The starting design is a 116-residue nanobody that sits against a DUF7352 domain-containing protein from Deinococcus, using all three CDR loops and part of its framework. Every structure and outcome described here comes from computation and has not been verified by experiment.

Target sequence: MTRDIIFKYPLQHGPDGTVLTLPHGAQPVHAGLQRTGPQLWIRHVDSRQGPTDVRTFRIVATGEVFPVDAGHIATYFSGDLVWHVIELTRPKAPARPSSGWLS

Starting nanobody: EVQLVESGGGLVQAGGSLGLSCSASGLTFPLVVMGWYRQAPGKQREFVARIFSSGLISYADTVKGRFTISRDNAKNTVYLQMNSLKPEDTAVYYCSSLNSFDQVYWGQGTLVTVSS

Computed backbone of the complex, before any changes:
């Protein structure tokens, strides 16, 4: 019997973002500032032994441009600054199976 | 330890120009948000200009068009070029940095006096 669980992951500013290996179907639920820095809370759905995805999260400022296909995850405050956590879309199309008409 | 050292303050006539600089040490400069704030006697410290690690720039409405912030990551230095100065710009100007963990650091400040 599996249960959902929420884990906390540190975020760091920077253009490369924060790269996490997460269970498939993991759901980011909140971001916020703690003493150790910005954090991302992610609900893990089902078993920790299942398939995983590589997911990338970036922190951007209000007014900063970012890729059009990125998803907004959460917004948090740092003094008079407002930060937005976005998830970058990585091209992860499955390898196209080779077939006689494609070779 | 983080150190921010401002320089370039002084006395200038209204309508004149002045350039400030802030040298930073003890931080990963290309990743930090750098900014300028100012405080006139008896007033609260107020935002002037900010430059993000991405290059995004923000100004207070009272300085837009007159002040220009820039950074030189090779020299770990942020600059504030102040043109068309007014007596209302008289204040102590403080350099600030916000690191990758949203921690704020301040310099000791440099005095700018604009005479009429």
């Amino acid at each position: 019997m599996t249960r959902d669980i929420i884990f906390k992951y540190p975020l760091q500013h920077g253009p490369d973002g924060t790269v996490l290996t997460l269970p498939h179907g993991a759901q980011p639920v909140h971001a916020g500032l703690q003493r150790t820095g910005p954090q991302l809370w992610i609900r893990h759905v089902d078993s920790r032994q299942g398939p995983t995805d590589v997911r990338t999260f970036r922190i951007v400022a209000t007014g900063e441009v970012f890729p059009v296909d990125a998803g907004h995850i959460a917004t948090y405050f740092s003094g008079d600054l407002v930060w937005h956590v976005i998830e970058l879309t990585r091209p992860k199309a499955p390898a196209r199976p080779s077939s006689g008409w494609l070779s | 330890e983080v150190q921010l050292v401002e320089s370039g303050g002084g006395l200038v006539q209204a309508g004149g120009s002045l350039g400030l600089s802030c040298s930073a040490s003890g931080l990963t400069f290309p990743l930090v948000v750098m900014g300028w704030y100012r405080q006139a006697p008896g007033k609260q410290r107020e935002f002037v200009a900010r430059i993000f690690s991405s290059g995004l720039i923000s100004y207070a409405d009272t300085v837009k068009g007159r002040f220009t912030i820039s950074r030189d990551n090779a020299k770990n230095t942020v600059y504030l070029q102040m043109n068309s100065l007014k007596p209302e710009d008289t204040a102590v100007y403080y350099c600030s940095s916000l690191n990758s963990f949203d921690q704020v650091y301040w310099g000791q400040g440099t005095l700018v006096t604009v005479s009429s």

Residues are numbered sequentially along each chain, not by an antibody scheme. The binder's Val33 (CDR1), Phe52 (CDR2) and Leu98 (CDR3) gather around the target's Trp83. The neighboring target residue Asp80 is held by the binder's Arg50 and framework Tyr37. Ser54 and Leu56 of CDR2 lie along the target loop bearing Glu64, while Asp102 of CDR3 hydrogen-bonds to the target's His13, Tyr76 and Trp83. Each trial is compared with the best design so far, called the reference, and all replacements are in the binder.

Trial 1 changes Ser54 to Arg at a CDR2 position that rests against the target's Glu64. The replacement is predicted to weaken binding. The variant has no reliable placement on the target. Although arginine complements glutamate in charge, its long side chain may not fit where serine does.

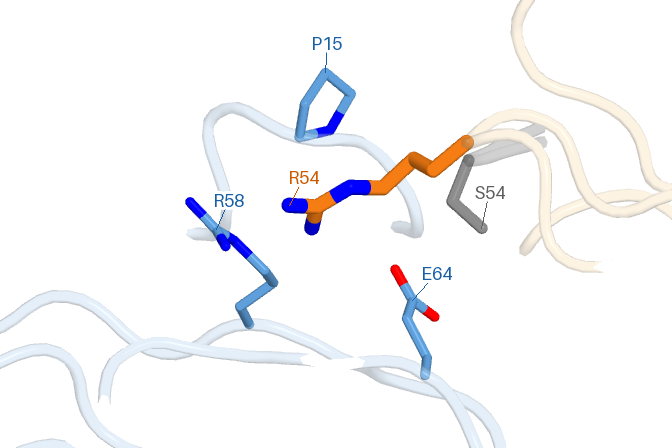
Ser54 to Arg, overlaid on the reference pose near target Pro15, Arg58 and Glu64, with the old side chain gray, the new one orange and target residues blue. Throughout, dashed lines are the polar contacts of just the one model drawn; the text counts only contacts that most of the models share.

Trial 2 changes Phe52 to Leu, where the CDR2 ring contacts the target's Ala61, Leu81 and Trp83. Relative to the reference, the variant is expected to be a poorer binder. Its position on the target is uncertain. Leucine is still hydrophobic, but probably covers this patch less well than a broad aromatic ring.

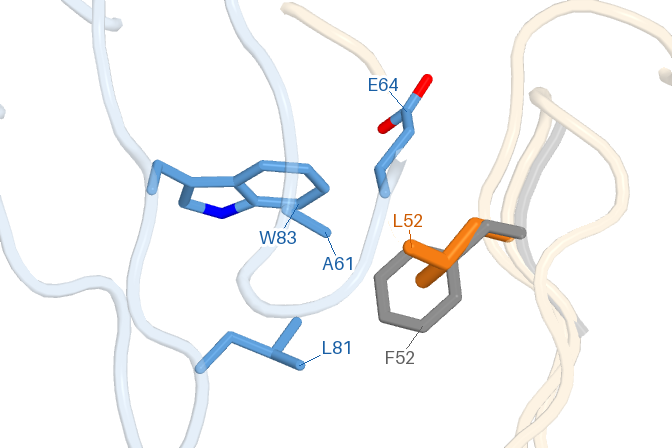
Phe52 to Leu, overlaid on the reference pose beside target Ala61, Glu64, Leu81 and Trp83.

Trial 3 changes Arg50 to Tyr. This CDR2 arginine forms a salt bridge with the target's Asp80 and leans on Leu81. In this binder, the replacement reduces predicted binding. No dependable pose emerges, plausibly because a neutral hydroxyl cannot stand in for the positive charge.

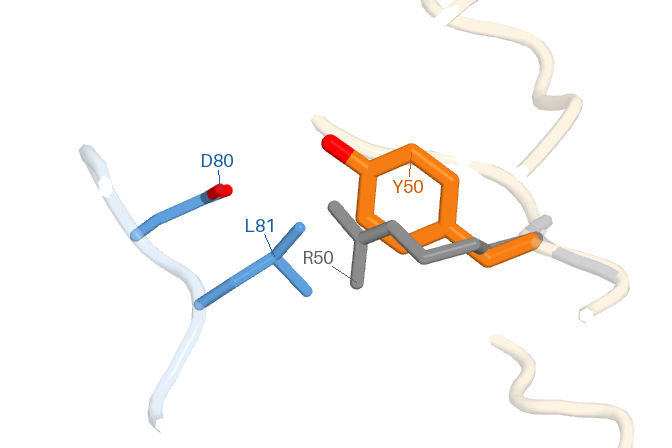
Arg50 to Tyr, overlaid on the reference pose beside target Asp80 and Leu81.

Trial 4 changes Arg50 to Phe, at the same contact with the target's Asp80 and Leu81. The replacement is modelled as affinity-reducing. The pose is again unresolved. A nonpolar ring could suit the leucine but offers the aspartate nothing.

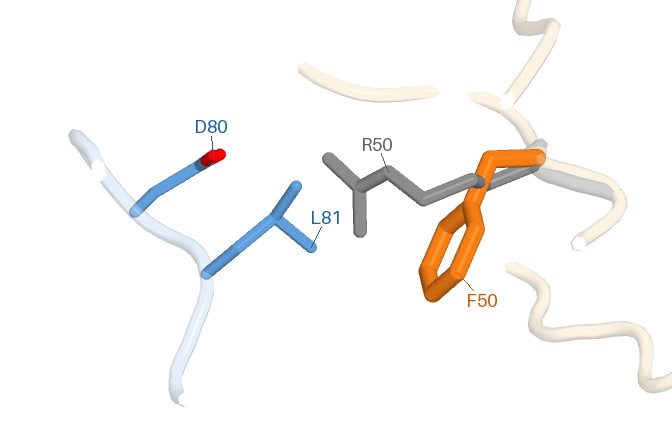
Arg50 to Phe, overlaid on the reference pose beside target Asp80 and Leu81.

Trial 5 changes Ser54 to Glu, next to the target's Glu64. Following the replacement, predicted binding is reduced. The variant cannot be placed with confidence. Like charges may repel, but since arginine also fares poorly, limited room is the simpler explanation for both.

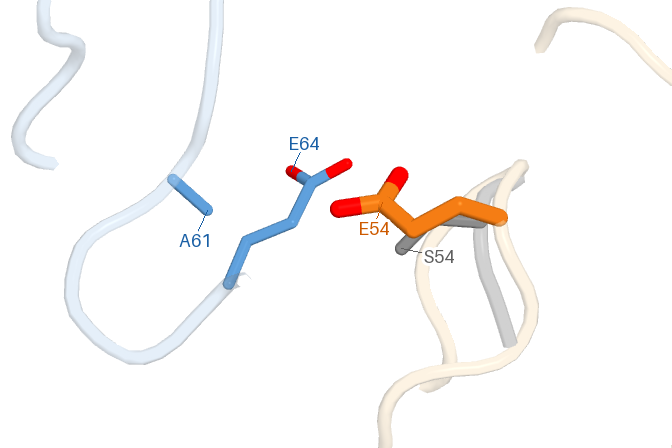
Ser54 to Glu, overlaid on the reference pose near target Ala61 and Glu64.

Trial 6 changes Leu31 to Ile at a CDR1 position that only grazes the target's Gly14 and Pro15. Applied to the reference, the replacement is predicted to favor binding, and it is carried forward. Ile31 makes no lasting contact itself. Elsewhere, the binder's Val32 now meets the target's His13, and Asp102 gains a hydrogen bond to the target's Ser78. The binder's Leu98 leaves target Leu81 and Trp83, and its Ser100 leaves target Gln12. The benefit appears indirect, perhaps because a β-branched side chain reshapes CDR1.

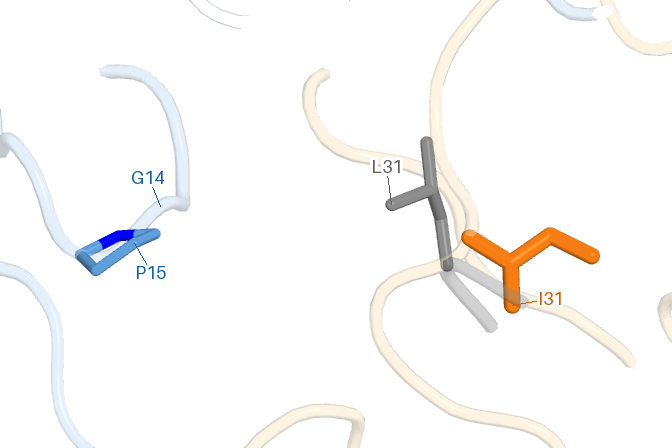
Leu31 to Ile, with target Gly14 and Pro15.

Trial 7 changes Asp102 to Val. In the current reference, this CDR3 aspartate hydrogen-bonds to the target's His13 and Ser78 and touches Leu33. The computed effect is to weaken binding. The pose shifts, and valine contacts the target's Leu33 and Pro38 without any hydrogen bond. Nonpolar contact seems not to compensate for the lost polar links.

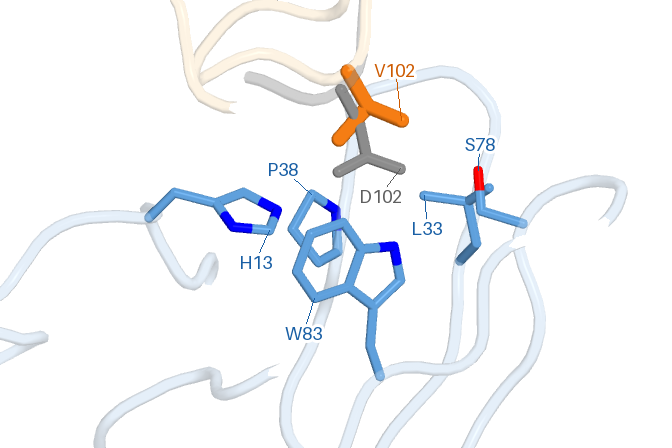
Asp102 to Val, among target His13, Leu33, Pro38, Ser78 and Trp83.

Trial 8 changes Phe101 to Gly, where the CDR3 ring lies against the target's Gln12. The variant is predicted to be a poorer binder than the reference. Glycine keeps no stable contact, and the adjacent Asp102 loses its hydrogen bonds to the target's His13 and Ser78, although the binder's Leu98 returns to Trp83. The phenylalanine may therefore help hold the loop in shape as well as touching the target.

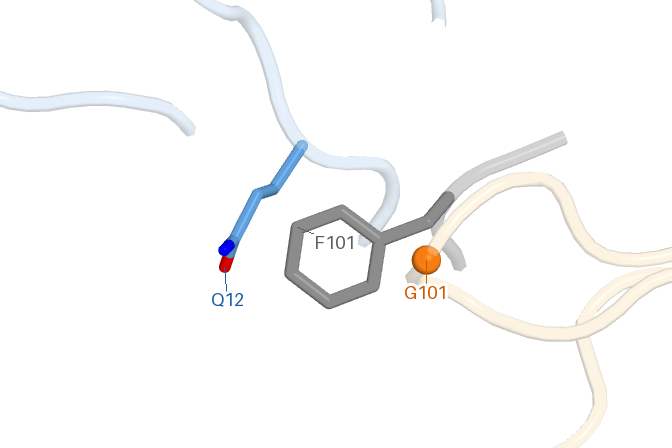
Phe101 to Gly, with target Gln12.

Trial 9 changes Thr28 to Asn at a CDR1 position with no persistent target contact. The replacement sharply reduces predicted binding. The variant has no trustworthy pose, and the contacts do not explain why.

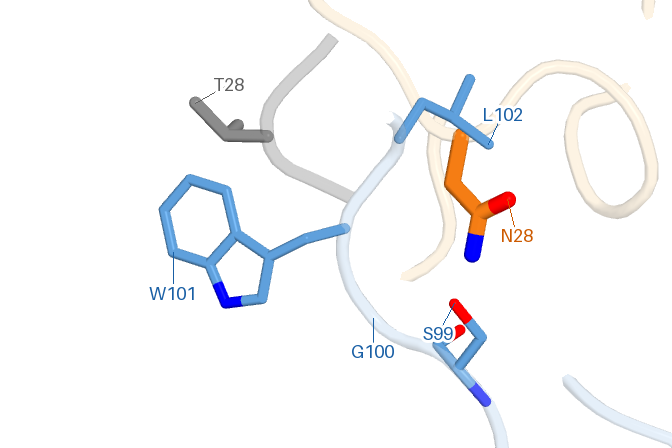
Thr28 to Asn, overlaid on the reference pose near target Ser99, Gly100, Trp101 and Leu102.

Trial 10 changes Arg50 to Tyr, now in the Ile31 background, where the arginine still pairs with the target's Asp80 and touches Leu81. The replacement is computed to be affinity-reducing. This time a pose is obtained, in which tyrosine keeps the Leu81 contact but does not engage Asp80. This supports the missing salt bridge as the cost of both aromatic replacements.

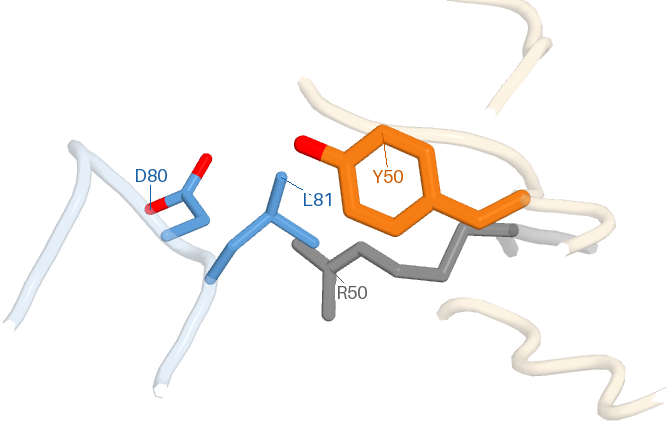
Arg50 to Tyr, with target Asp80 and Leu81.

Trial 11 changes Val104 to Pro at a CDR3 position that has no sustained contact with the target. Following the replacement, predicted binding is enhanced, and the variant becomes the reference. Proline also stays clear of the target, but the pose shifts. The binder's Leu98 regains the target's Trp83, and Ser100 both touches and hydrogen-bonds to the target's Gln12, while Asp102 gives up its bond to Ser78. Proline restricts the backbone and may settle CDR3 in a more suitable conformation.

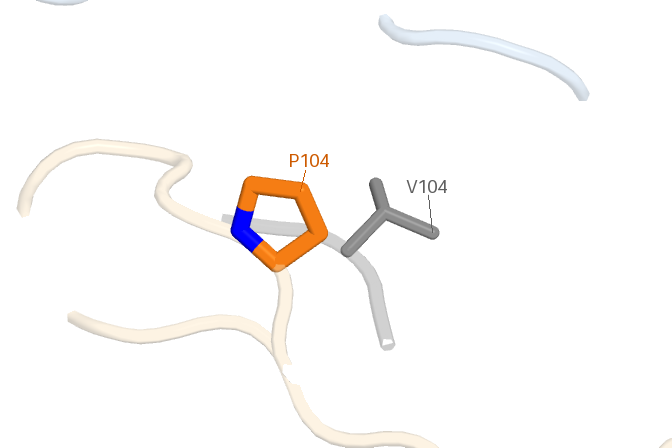
Val104 to Pro, with no target residue close enough to be drawn.

Trial 12 changes Met34 to Trp in CDR1, where the methionine does not regularly reach the target. The replacement is predicted to be roughly binding-neutral, and the reference is unchanged. Tryptophan forms no lasting contact either, so its extra bulk seems to be tolerated without adding to the interface.

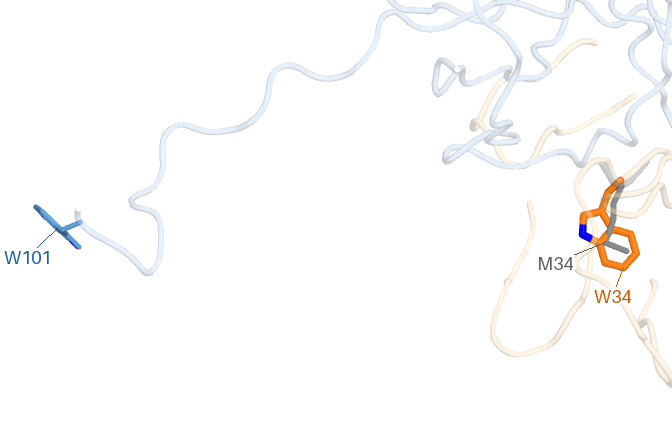
Met34 to Trp, with target Trp101.

Trial 13 changes Asn99 to Asp at a CDR3 position that just brushes the target's His13. The replacement is expected to strengthen binding and joins Ile31 and Pro104 in the reference. Aspartate has the same marginal contact, while the binder's Asp102 gains packing against the target's Tyr76. Since the two side chains are similar in size, the new charge or altered hydrogen bonding may adjust the loop, though the contacts do not establish this.

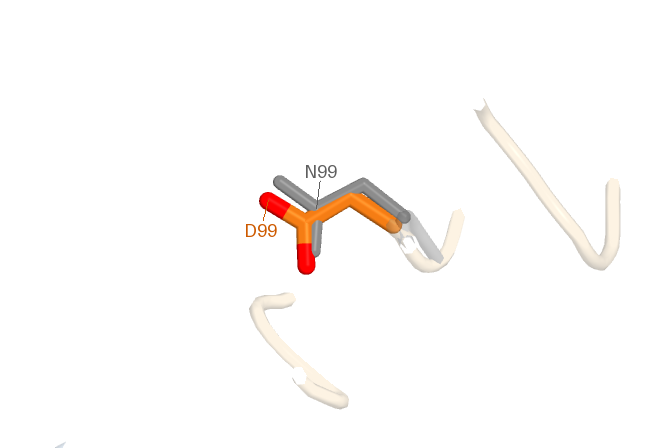
Asn99 to Asp, with no target residue close enough to be drawn.

Trial 14 changes Phe101 to Thr, at the CDR3 contact with the target's Gln12. Relative to the reference, the variant is modelled as a much poorer binder. It has no well-defined pose. Taken with the glycine result, this suggests that the position needs a large side chain, possibly an aromatic one.

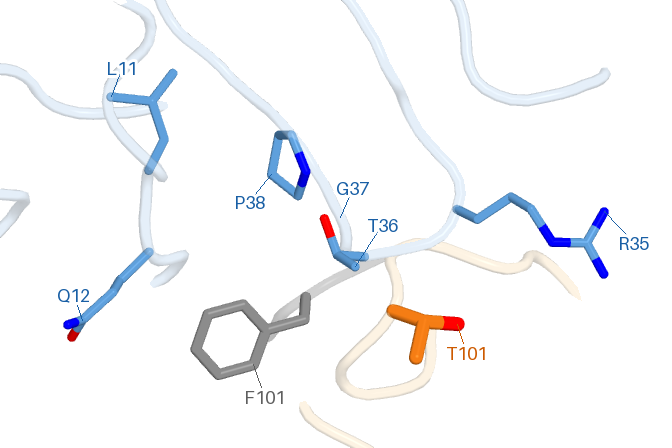
Phe101 to Thr, near target Leu11, Gln12, Arg35, Thr36, Gly37 and Pro38.

Trial 15 changes Ser54 to Glu in the updated reference, where the serine still lies against the target's Glu64. In this binder, the replacement greatly reduces predicted binding. The placement is once more uncertain, so the changes in CDR1 and CDR3 do not appear to make this site more accepting of a long, charged side chain.

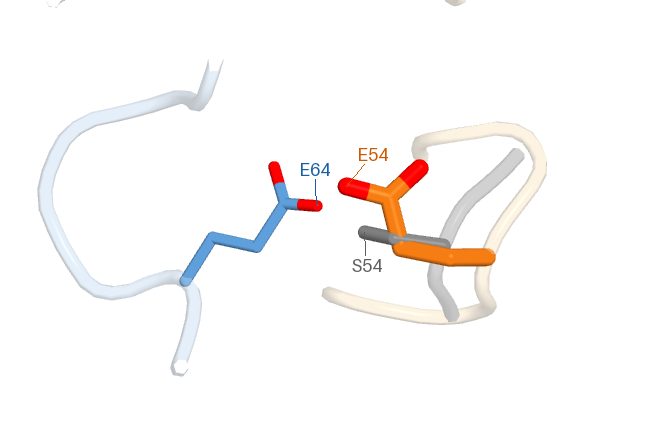
Ser54 to Glu, overlaid on the reference pose beside target Glu64.

Trial 16 changes Asp102 to Tyr. The aspartate now hydrogen-bonds to the target's His13, Tyr76 and Trp83 and also touches Leu33 and Pro38. The replacement is predicted to be strongly affinity-reducing. Tyrosine keeps the bonds to His13 and Tyr76 and extends its packing to Ser78 and Trp83, but loses the hydrogen bond to Trp83. The pose shifts, pulling the binder's Leu98 off target Trp83 and its Ser100 off target Gln12. The ring probably crowds the site, and since valine is also unfavorable, a compact carboxylate seems the better match.

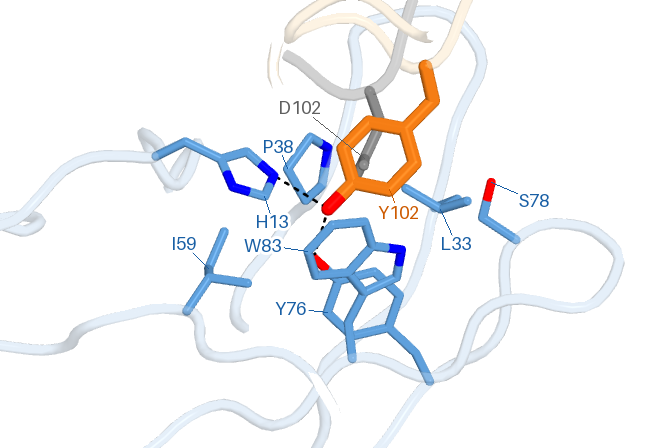
Asp102 to Tyr, among target His13, Leu33, Pro38, Ile59, Tyr76, Ser78 and Trp83.

The best design overall combines Leu31 to Ile, Asn99 to Asp and Val104 to Pro. It is predicted to bind far better than the starting nanobody, and its interface is modelled with confidence.

Final nanobody: EVQLVESGGGLVQAGGSLGLSCSASGLTFPIVVMGWYRQAPGKQREFVARIFSSGLISYADTVKGRFTISRDNAKNTVYLQMNSLKPEDTAVYYCSSLDSFDQPYWGQGTLVTVSS

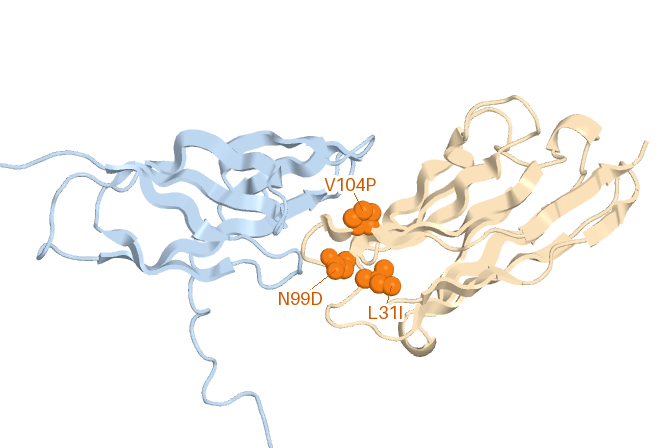
The whole final complex, with the target pale blue, the binder pale orange and the side chains that differ from the start as orange spheres.

For this target, the predictions favor a binder that covers the hydrophobic patch of Ala61, Leu81 and Trp83 and satisfies the polar groups around it. On the binder, that means an aromatic ring at position 52, flanked by nonpolar Val33 and Leu98, and a positive Arg50 that joins Tyr37 in holding the target's Asp80. Position 54 is best kept small beside the target's Glu64. In CDR3, the predictions favor a compact, acidic Asp102 among the target's His13, Tyr76 and Trp83, and a bulky Phe101 against its Gln12. The binder's Ser100 adds hydrogen bonds to target Gln12 and the His13 backbone, and its Gln103 bonds to the backbone of target Arg35, though neither position is varied here.

The predictions argue against aromatics at binder position 50, leucine at 52, long charged residues at 54, small residues at 101, valine or tyrosine at 102, and asparagine at 28. Every replacement tried at a firm contact is unfavorable in the model. The predicted gains come from Ile31, Asp99 and Pro104, which touch the target little or not at all and probably help position the residues that do.